Mutating a minibinder against a DUF2442 domain-containing protein

An arginine stands out from a largely hydrophobic helix face on the target, a DUF2442 domain-containing protein from Bacteroidota. It offers a binder both a charged tip and a long stalk to lie against. The binder here is a 77-residue helical miniprotein. All structures and binding changes described are computed predictions, not laboratory measurements.

Target sequence: MSTLDKTSDNKIINKRSKDPFDRLIFEKGLRATEIMVNKKLRTMVVLLNNGIVIKVPIDLYNGLKNATQEQLNKWELISGGVGIHWKSLNEDLSLKGLIKESVMASALNRLEGKTKGELSIF

Starting binder: MSIEEVLEEIYKEVEEIADKSPKGSPVALSKVFELAAEAYEQVVLRAKSPEELEKGEKIFDKYKNKIFEILVDLFDN

Here is the predicted structure of the unmutated complex.
């Protein structure tokens, strides 16, 4: 086993911390600080403690998409912003999942914008 | 260019941003996040079949992790 340790094996170190989303949250302290959910706009905005804002459609979440605005407003942070809980909807969302979904949602929105605005040059 | 070549170019752009930016820069962090979205966009645009999309998504998962590893290093807590 010493040869694996001796290799300064980035694979071994990466195995303990190999998910960069977990490292951002649990090593670097990335947290949600504020949530704004808008039923009319079908959008949830999540403010992170480093000033980044992420957006996800609420329709991605069966527990949120049919909720009233009043129910959507009753969120609370889990573990200081590692997750979000809506007690009245029995819905929990992780910050990690929200970050991943926001990347996908942004990509799809970019594709729709190119189709709606004018023909893509690709 | 193949999907992998395009994603490698995007990854190099992420590396340049990280090299030239102060740690914790909200502008740099946001640009890196936008480039991750662009990487997935390119996979979707270039896939001509469900099989190519599936292959491209596996390549994207590799680059997503590489890009977010740079985000970890760029993040200043």
């Amino acid at each position: 086993m010493s040869t694996l340790d001796k290799t300064s094996d980035n694979k071994i170190i990466n195995k303990r911390s190999k998910d960069p989303f977990d490292r951002l949250i649990f090593e670097k302290g990335l947290r949600a600080t504020e949530i704004m959910v808008n039923k009319k706009l079908r959008t949830m905005v999540v403010l992170l403690n480093n000033g980044i804002v992420i957006k996800v459609p609420i329709d991605l979440y069966n527990g949120l998409k049919n909720a009233t605005q009043e129910q959507l407003n009753k969120w609370e942070l889990i573990s200081g912003g590692v997750g979000i809980h809506w007690k009245s909807l029995n819905e929990d969302l992780s910050l990690k999942g929200l970050i991943k979904e926001s990347v996908m949602a942004s990509a799809l929105n970019r594709l729709e914008g190119k189709t709606k605005g004018e023909l893509s040059i690709f | 260019m193949s999907i992998e070549e395009v994603l490698e170019e995007i990854y190099k752009e992420v590396e340049e941003i990280a090299d030239k930016s102060p740690k914790g820069s909200p502008v740099a962090l946001s640009k890196v996040f936008e480039l991750a979205a662009e990487a997935y966009e390119q996979v979707v645009l270039r896939a001509k079949s469900p099989e190519e999309l599936e292959k491209g998504e596996k390549i994207f998962d590799k680059y997503k992790n590489k890009i977010f590893e740079i985000l970890v290093d760029l993040f200043d807590n």

That arginine, Arg110, starts out in salt bridges with Glu34 and Glu41 of the binder's second helix, which runs along the target from Ile52 and Ile54 past Val103 to Leu111. The binder's third helix and the loop after it cover a neighbouring patch around target Pro20, Phe21 and Leu24. Every mutation is in the binder, and each mutant is built on and compared with the incumbent, the best design so far.

1. Glu38→Ser, in the second helix, gives a better predicted binder. The glutamate only grazes target Arg110, whereas the serine hydrogen-bonds to it. Binder Glu34 also gains a backbone hydrogen bond with that arginine, while binder Ala37 loses contact with target Ser106. A small polar side chain may let the arginine settle closer to the helix. This mutant becomes the incumbent.

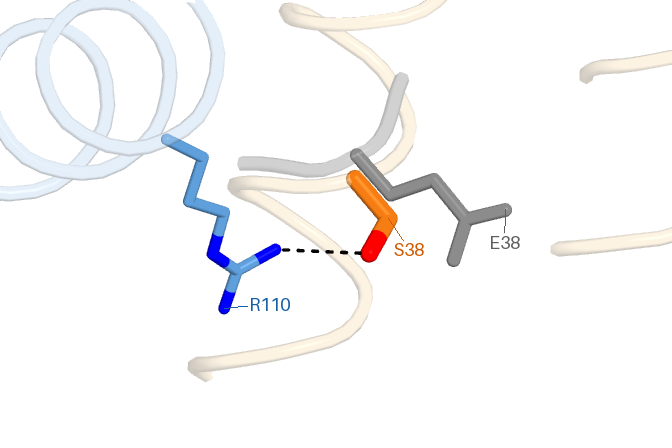
Glu38→Ser beside target Arg110, with the old side chain in gray, the new one in orange and the target in blue. These views use one predicted model apiece and draw its polar contacts as dashes; some don't hold up in repeat predictions, and the text doesn't count them.

2. With Tyr40→Met, predicted affinity falls sharply. The tyrosine, on the second helix, lies against target Met104, Ala107 and Leu108, and the mutant cannot be placed reliably on the target. A flexible chain may be a poor substitute for the particular shape and chemistry of tyrosine. The incumbent stays.

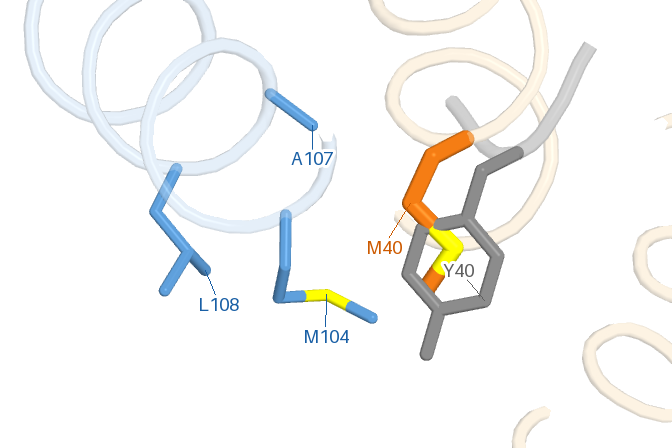
Tyr40→Met with target Met104, Ala107 and Leu108.

3. Tyr40→Met and Glu41→Asp together make a far poorer predicted binder, which is dropped. In the incumbent, Glu41 forms a salt bridge with target Arg110 and leans on Leu111, next to the patch that the tyrosine covers. No dependable binding mode emerges for the mutant. Since the methionine alone is already very damaging, the aspartate's share cannot be read from this pair.

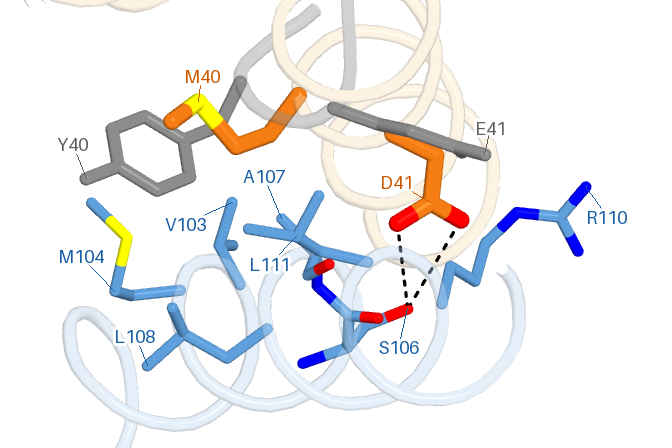
Tyr40→Met and Glu41→Asp with target residues including Met104, Ala107, Arg110 and Leu111.

4. Phe60→Leu, in the third helix, is expected to reduce affinity greatly. The phenylalanine makes only marginal contact with target Val103, yet with leucine the binder's placement becomes uncertain. So slight a contact does not explain the loss, though the ring may help hold the binder's own helices together. Phe60 is kept.

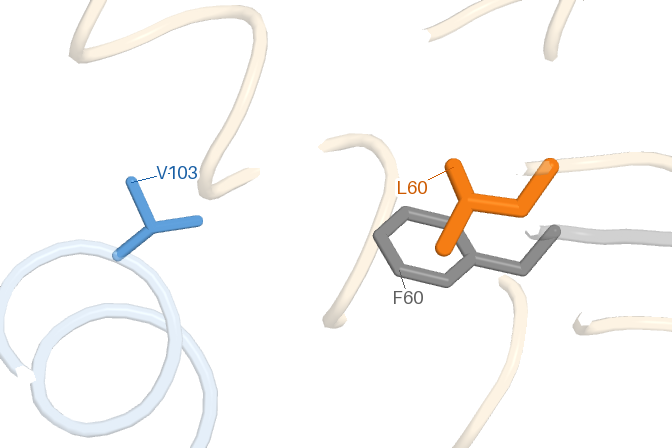
Phe60→Leu near target Val103.

5. Glu34→Phe leaves predicted affinity about level. The backbone hydrogen bond with target Arg110 persists, and the ring now rests against that residue. Elsewhere, binder Ala37 meets target Val103 and binder Glu69 forms a salt bridge with target Arg23, but binder Lys64 approaches the like charge of target Lys100. These shifts bring no net advantage, and the incumbent stands.

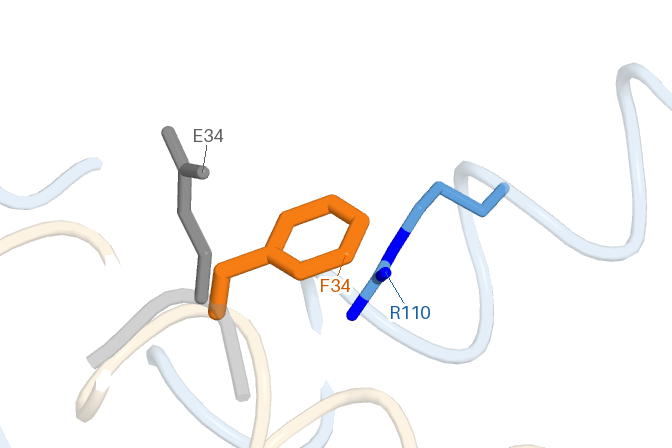
Glu34→Phe beside target Arg110.

6. Phe33→Ser is expected to hurt binding badly. From the second helix, the phenylalanine reaches both Ile54 on a target strand and Ser102 and Val103 on a target helix. The serine mutant has no trustworthy bound arrangement, plausibly because a small polar group leaves this mostly nonpolar surface uncovered. It is discarded.

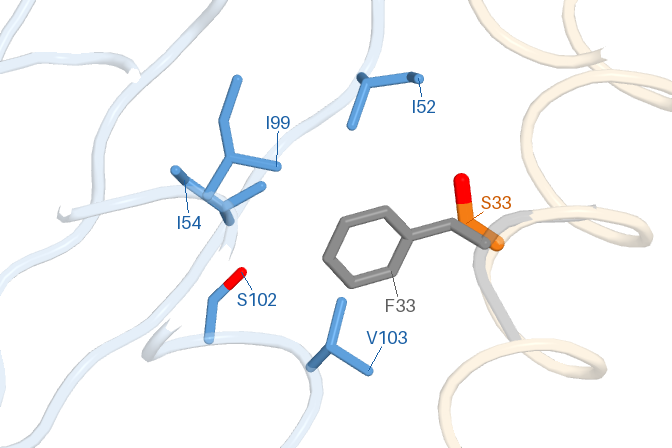
Phe33→Ser, with the mutant overlaid on the earlier design's pose, among target Ile52, Ile54, Ile99, Ser102 and Val103.

7. Leu45→Phe makes a much poorer predicted binder. The leucine, far along the second helix, sits against target Leu111, while the mutant's position on the target is unresolved. Both side chains are hydrophobic, so the likely difficulty is the bulk or flat shape of the ring. Leu45 remains.

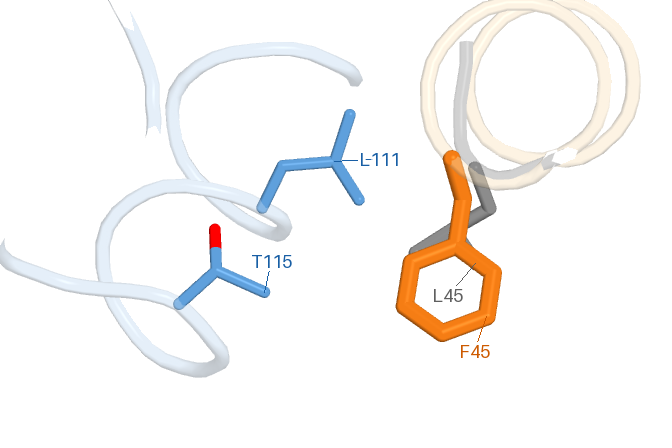
Leu45→Phe with target Leu111 and Thr115.

8. Phe33→Val sends predicted affinity steeply down. The ring's contacts with target Ile54, Ser102 and Val103 give way to a complex too uncertain to interpret. Taken with the serine mutant, this suggests that hydrophobic character alone is insufficient and that the side chain also needs reach. The incumbent is unchanged.

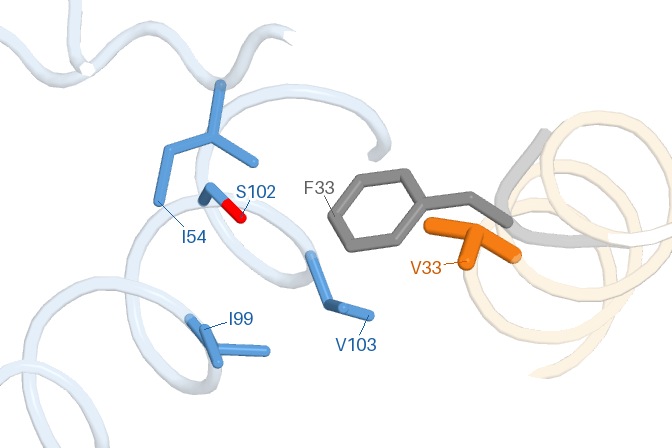
Phe33→Val with target Ile54, Ile99, Ser102 and Val103.

9. Ser38→Arg is expected to reduce affinity severely. The serine hydrogen-bonds to target Arg110, and its replacement leaves the binder without a well-defined placement. A long, positive side chain would probably both crowd and repel the target's arginine. Serine, the smallest residue tried here, stays.

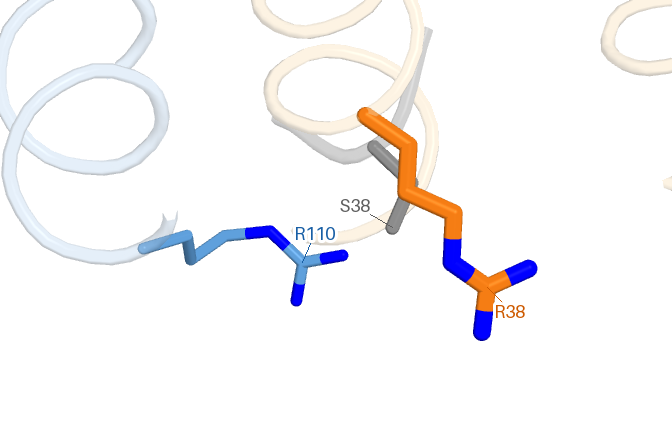
Ser38→Arg beside target Arg110.

10. With Leu71→Met, in the third helix, predicted affinity rises. Leucine scarcely reaches target Leu24, whereas the longer, unbranched methionine nestles against it. The closer hydrophobic fit probably accounts for the gain, which comes even though binder Lys64 moves near the positive charge of target Lys100. This mutant takes over as the incumbent.

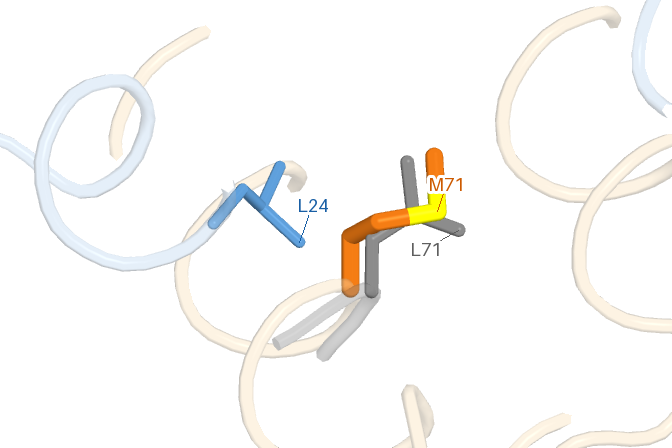
Leu71→Met next to target Leu24.

11. Glu34→His yields a poorer predicted binder and is set aside. In place of the glutamate's backbone hydrogen bond with target Arg110, the histidine both hydrogen-bonds to the arginine and lies against it. These contacts do not explain the decline. Nor is losing the negative charge a sufficient reason, since phenylalanine is tolerated here.

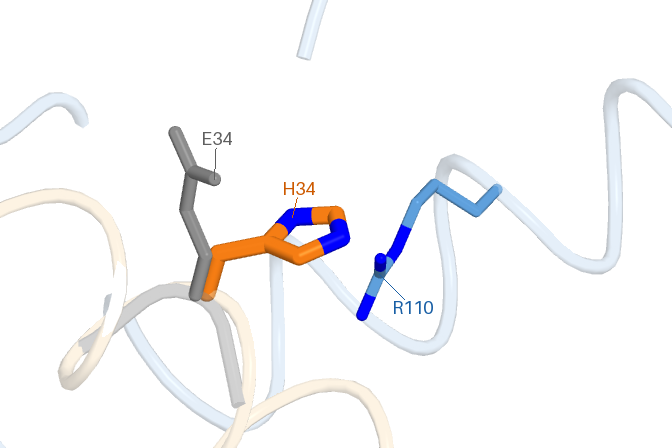
Glu34→His beside target Arg110.

12. Leu45→Ile makes little difference to predicted binding. Isoleucine touches target Leu111 as leucine does, although binder Glu41 no longer presses against target Arg110. Set beside the phenylalanine mutant, this suggests that the position accepts an aliphatic side chain of about leucine's size. The incumbent keeps its leucine.

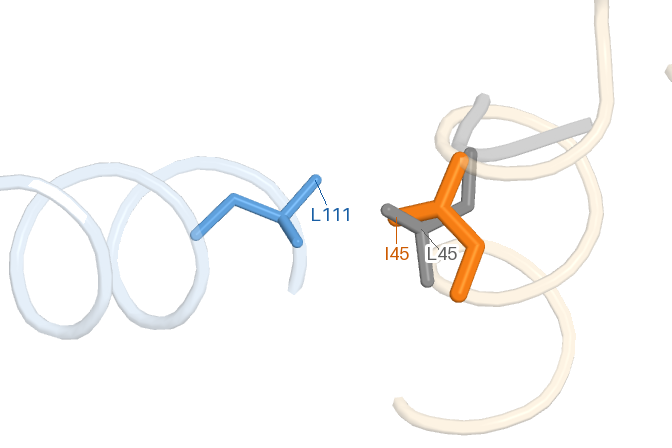
Leu45→Ile next to target Leu111.

13. Tyr40→Phe is expected to hurt binding greatly. The ring still covers target Met104, Ala107 and Leu108, so the contacts offer no explanation. The only chemical difference is the hydroxyl, which may influence how the ring sits or how its edge meets water. Tyrosine is retained, with neither methionine nor phenylalanine able to stand in for it.

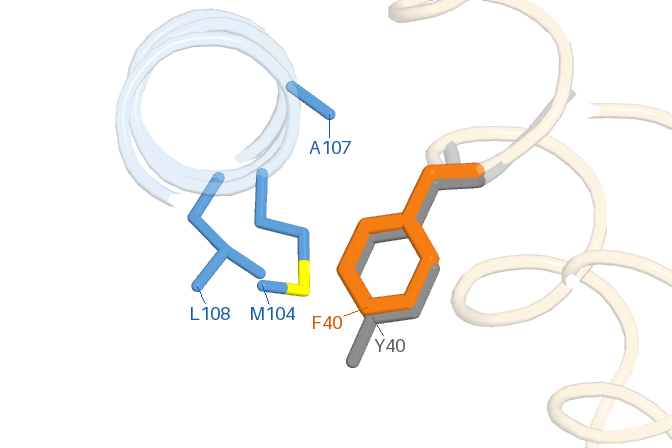
Tyr40→Phe with target Met104, Ala107 and Leu108.

14. Met71→Trp produces a far poorer predicted binder. Methionine fits against target Leu24, but the tryptophan mutant finds no convincing way to dock. Across leucine, methionine and tryptophan, the position seems to reward slender, flexible reach and to lack room for a rigid double ring. Met71 stays.

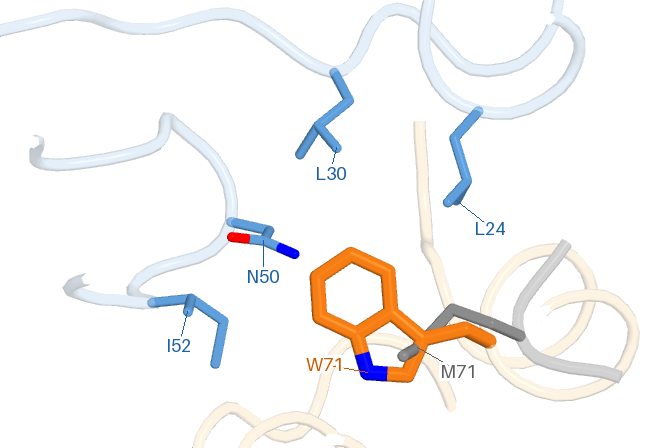
Met71→Trp among target Leu24, Leu30, Asn50 and Ile52.

15. Lys64→Leu, in the third helix, is expected to enhance affinity. The lysine lies against target Phe21 but carries its charge close to target Lys100. Leucine keeps the contact with the ring and removes the like-charge pairing, a plausible source of the gain. Binder Ala36 and Phe60 also pick up contacts with target Val103 and Met104, respectively, while binder Phe33 parts from target Ile54. The mutant is the new incumbent.

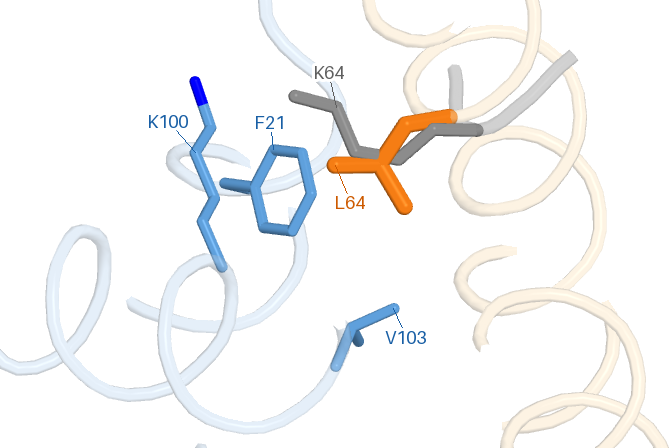
Lys64→Leu with target Phe21, Lys100 and Val103.

16. After Glu34→Asp, predicted affinity is essentially unchanged. The aspartate preserves the backbone hydrogen bond with target Arg110 and adds a salt bridge to it. As with phenylalanine here, an extra side-chain contact brings no evident benefit, and the mutation is not carried forward.

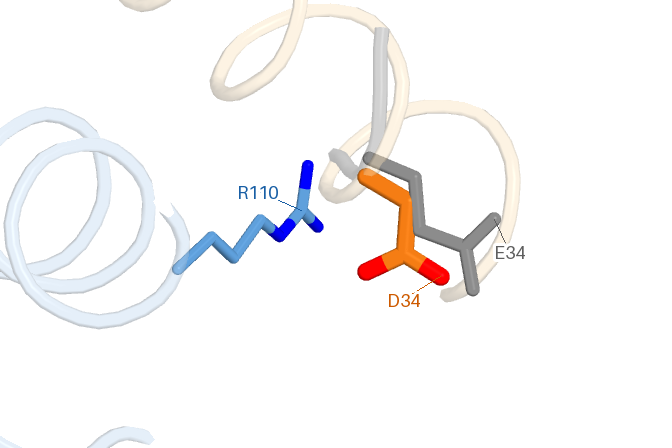
Glu34→Asp beside target Arg110.

17. Leu29→Gln and Phe33→Met, both in the second helix, together give a better predicted binder. Leu29 rests on target Ile52, whereas the glutamine lies against Asn50 in a target loop and hydrogen-bonds to it. The methionine takes up target Ile52, giving up the phenylalanine's contacts with Ser102 and Val103. Binder Phe75 gains target Gly29, and binder Phe68 loses target Val103. The two mutations may be complementary, one matching a polar amide while the other covers the vacated hydrophobic spot, but neither is tested alone. Both enter the incumbent.

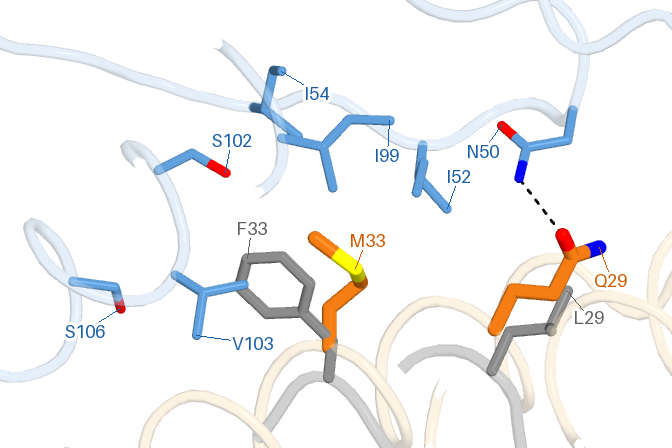
Leu29→Gln and Phe33→Met with target residues including Asn50, Ile52, Ser102 and Val103.

18. Glu41→Asp lowers predicted affinity. The glutamate forms salt bridges with target Arg110 and Lys114 and lies along Arg110 and Leu111. Aspartate keeps only the bridge to Arg110, and binder Phe60 also loses target Met104. Because the charge is the same, the shorter reach is the likely cause. The incumbent holds.

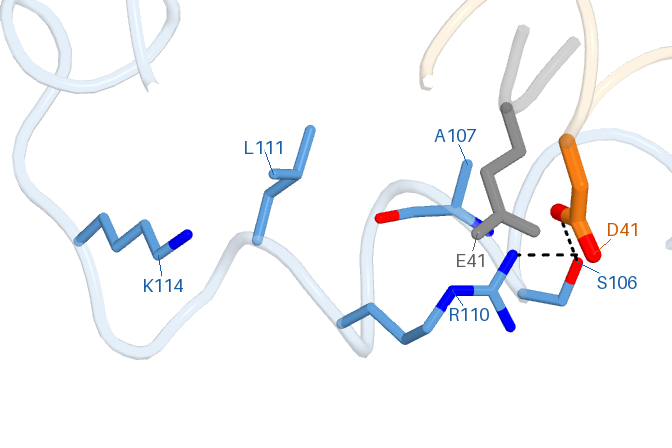
Glu41→Asp with target residues including Arg110, Leu111 and Lys114.

The best design overall is mutant 17, which carries Leu29→Gln, Phe33→Met, Glu38→Ser, Lys64→Leu and Leu71→Met. It is a far better predicted binder than the starting design, and its interface is modelled with confidence.

Final binder: MSIEEVLEEIYKEVEEIADKSPKGSPVAQSKVMELAASAYEQVVLRAKSPEELEKGEKIFDKYLNKIFEIMVDLFDN

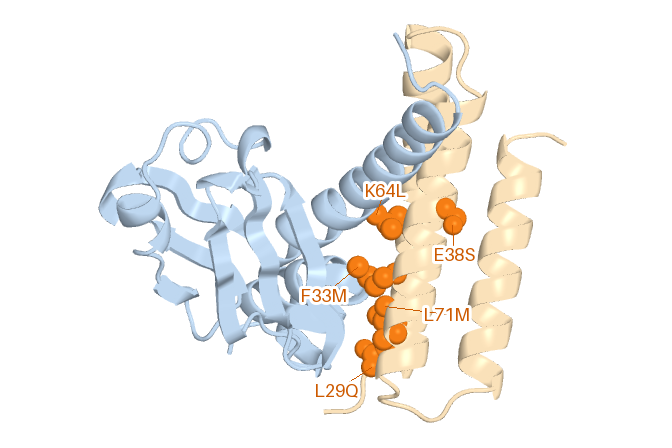
The whole final complex, with the target in pale blue, the binder in pale orange and the side chains that differ from the start as orange spheres.

Around target Arg110, the predictions favor polar side chains of well-matched length: a small hydrogen-bonding serine at binder position 38, and a glutamate at 41 that also reaches target Lys114. Binder position 34 is more permissive, accepting glutamate, aspartate or phenylalanine, though histidine fares worse. Along the hydrophobic face from target Val103 to Leu111, they favor a binder with tyrosine at 40, leucine or isoleucine at 45 and phenylalanine at 60. Toward target Asn50 and Ile52, binder position 33 calls for a sizeable hydrophobic residue, and the best combination tried is methionine there with glutamine at 29.

On the patch around target Phe21 and Leu24, the predictions favor an uncharged leucine at binder position 64 and methionine at 71, although the latter is not among the final model's main contacts. Binder Phe68, Val72 and Phe75 cover much of this patch but are untested by mutation. The changes to avoid, as far as the predictions go, are positive charge facing target Arg110 or Lys100, bulky rings at binder positions 45 and 71, short side chains at 33 and 41, and even conservative replacement of binder Tyr40 or Phe60.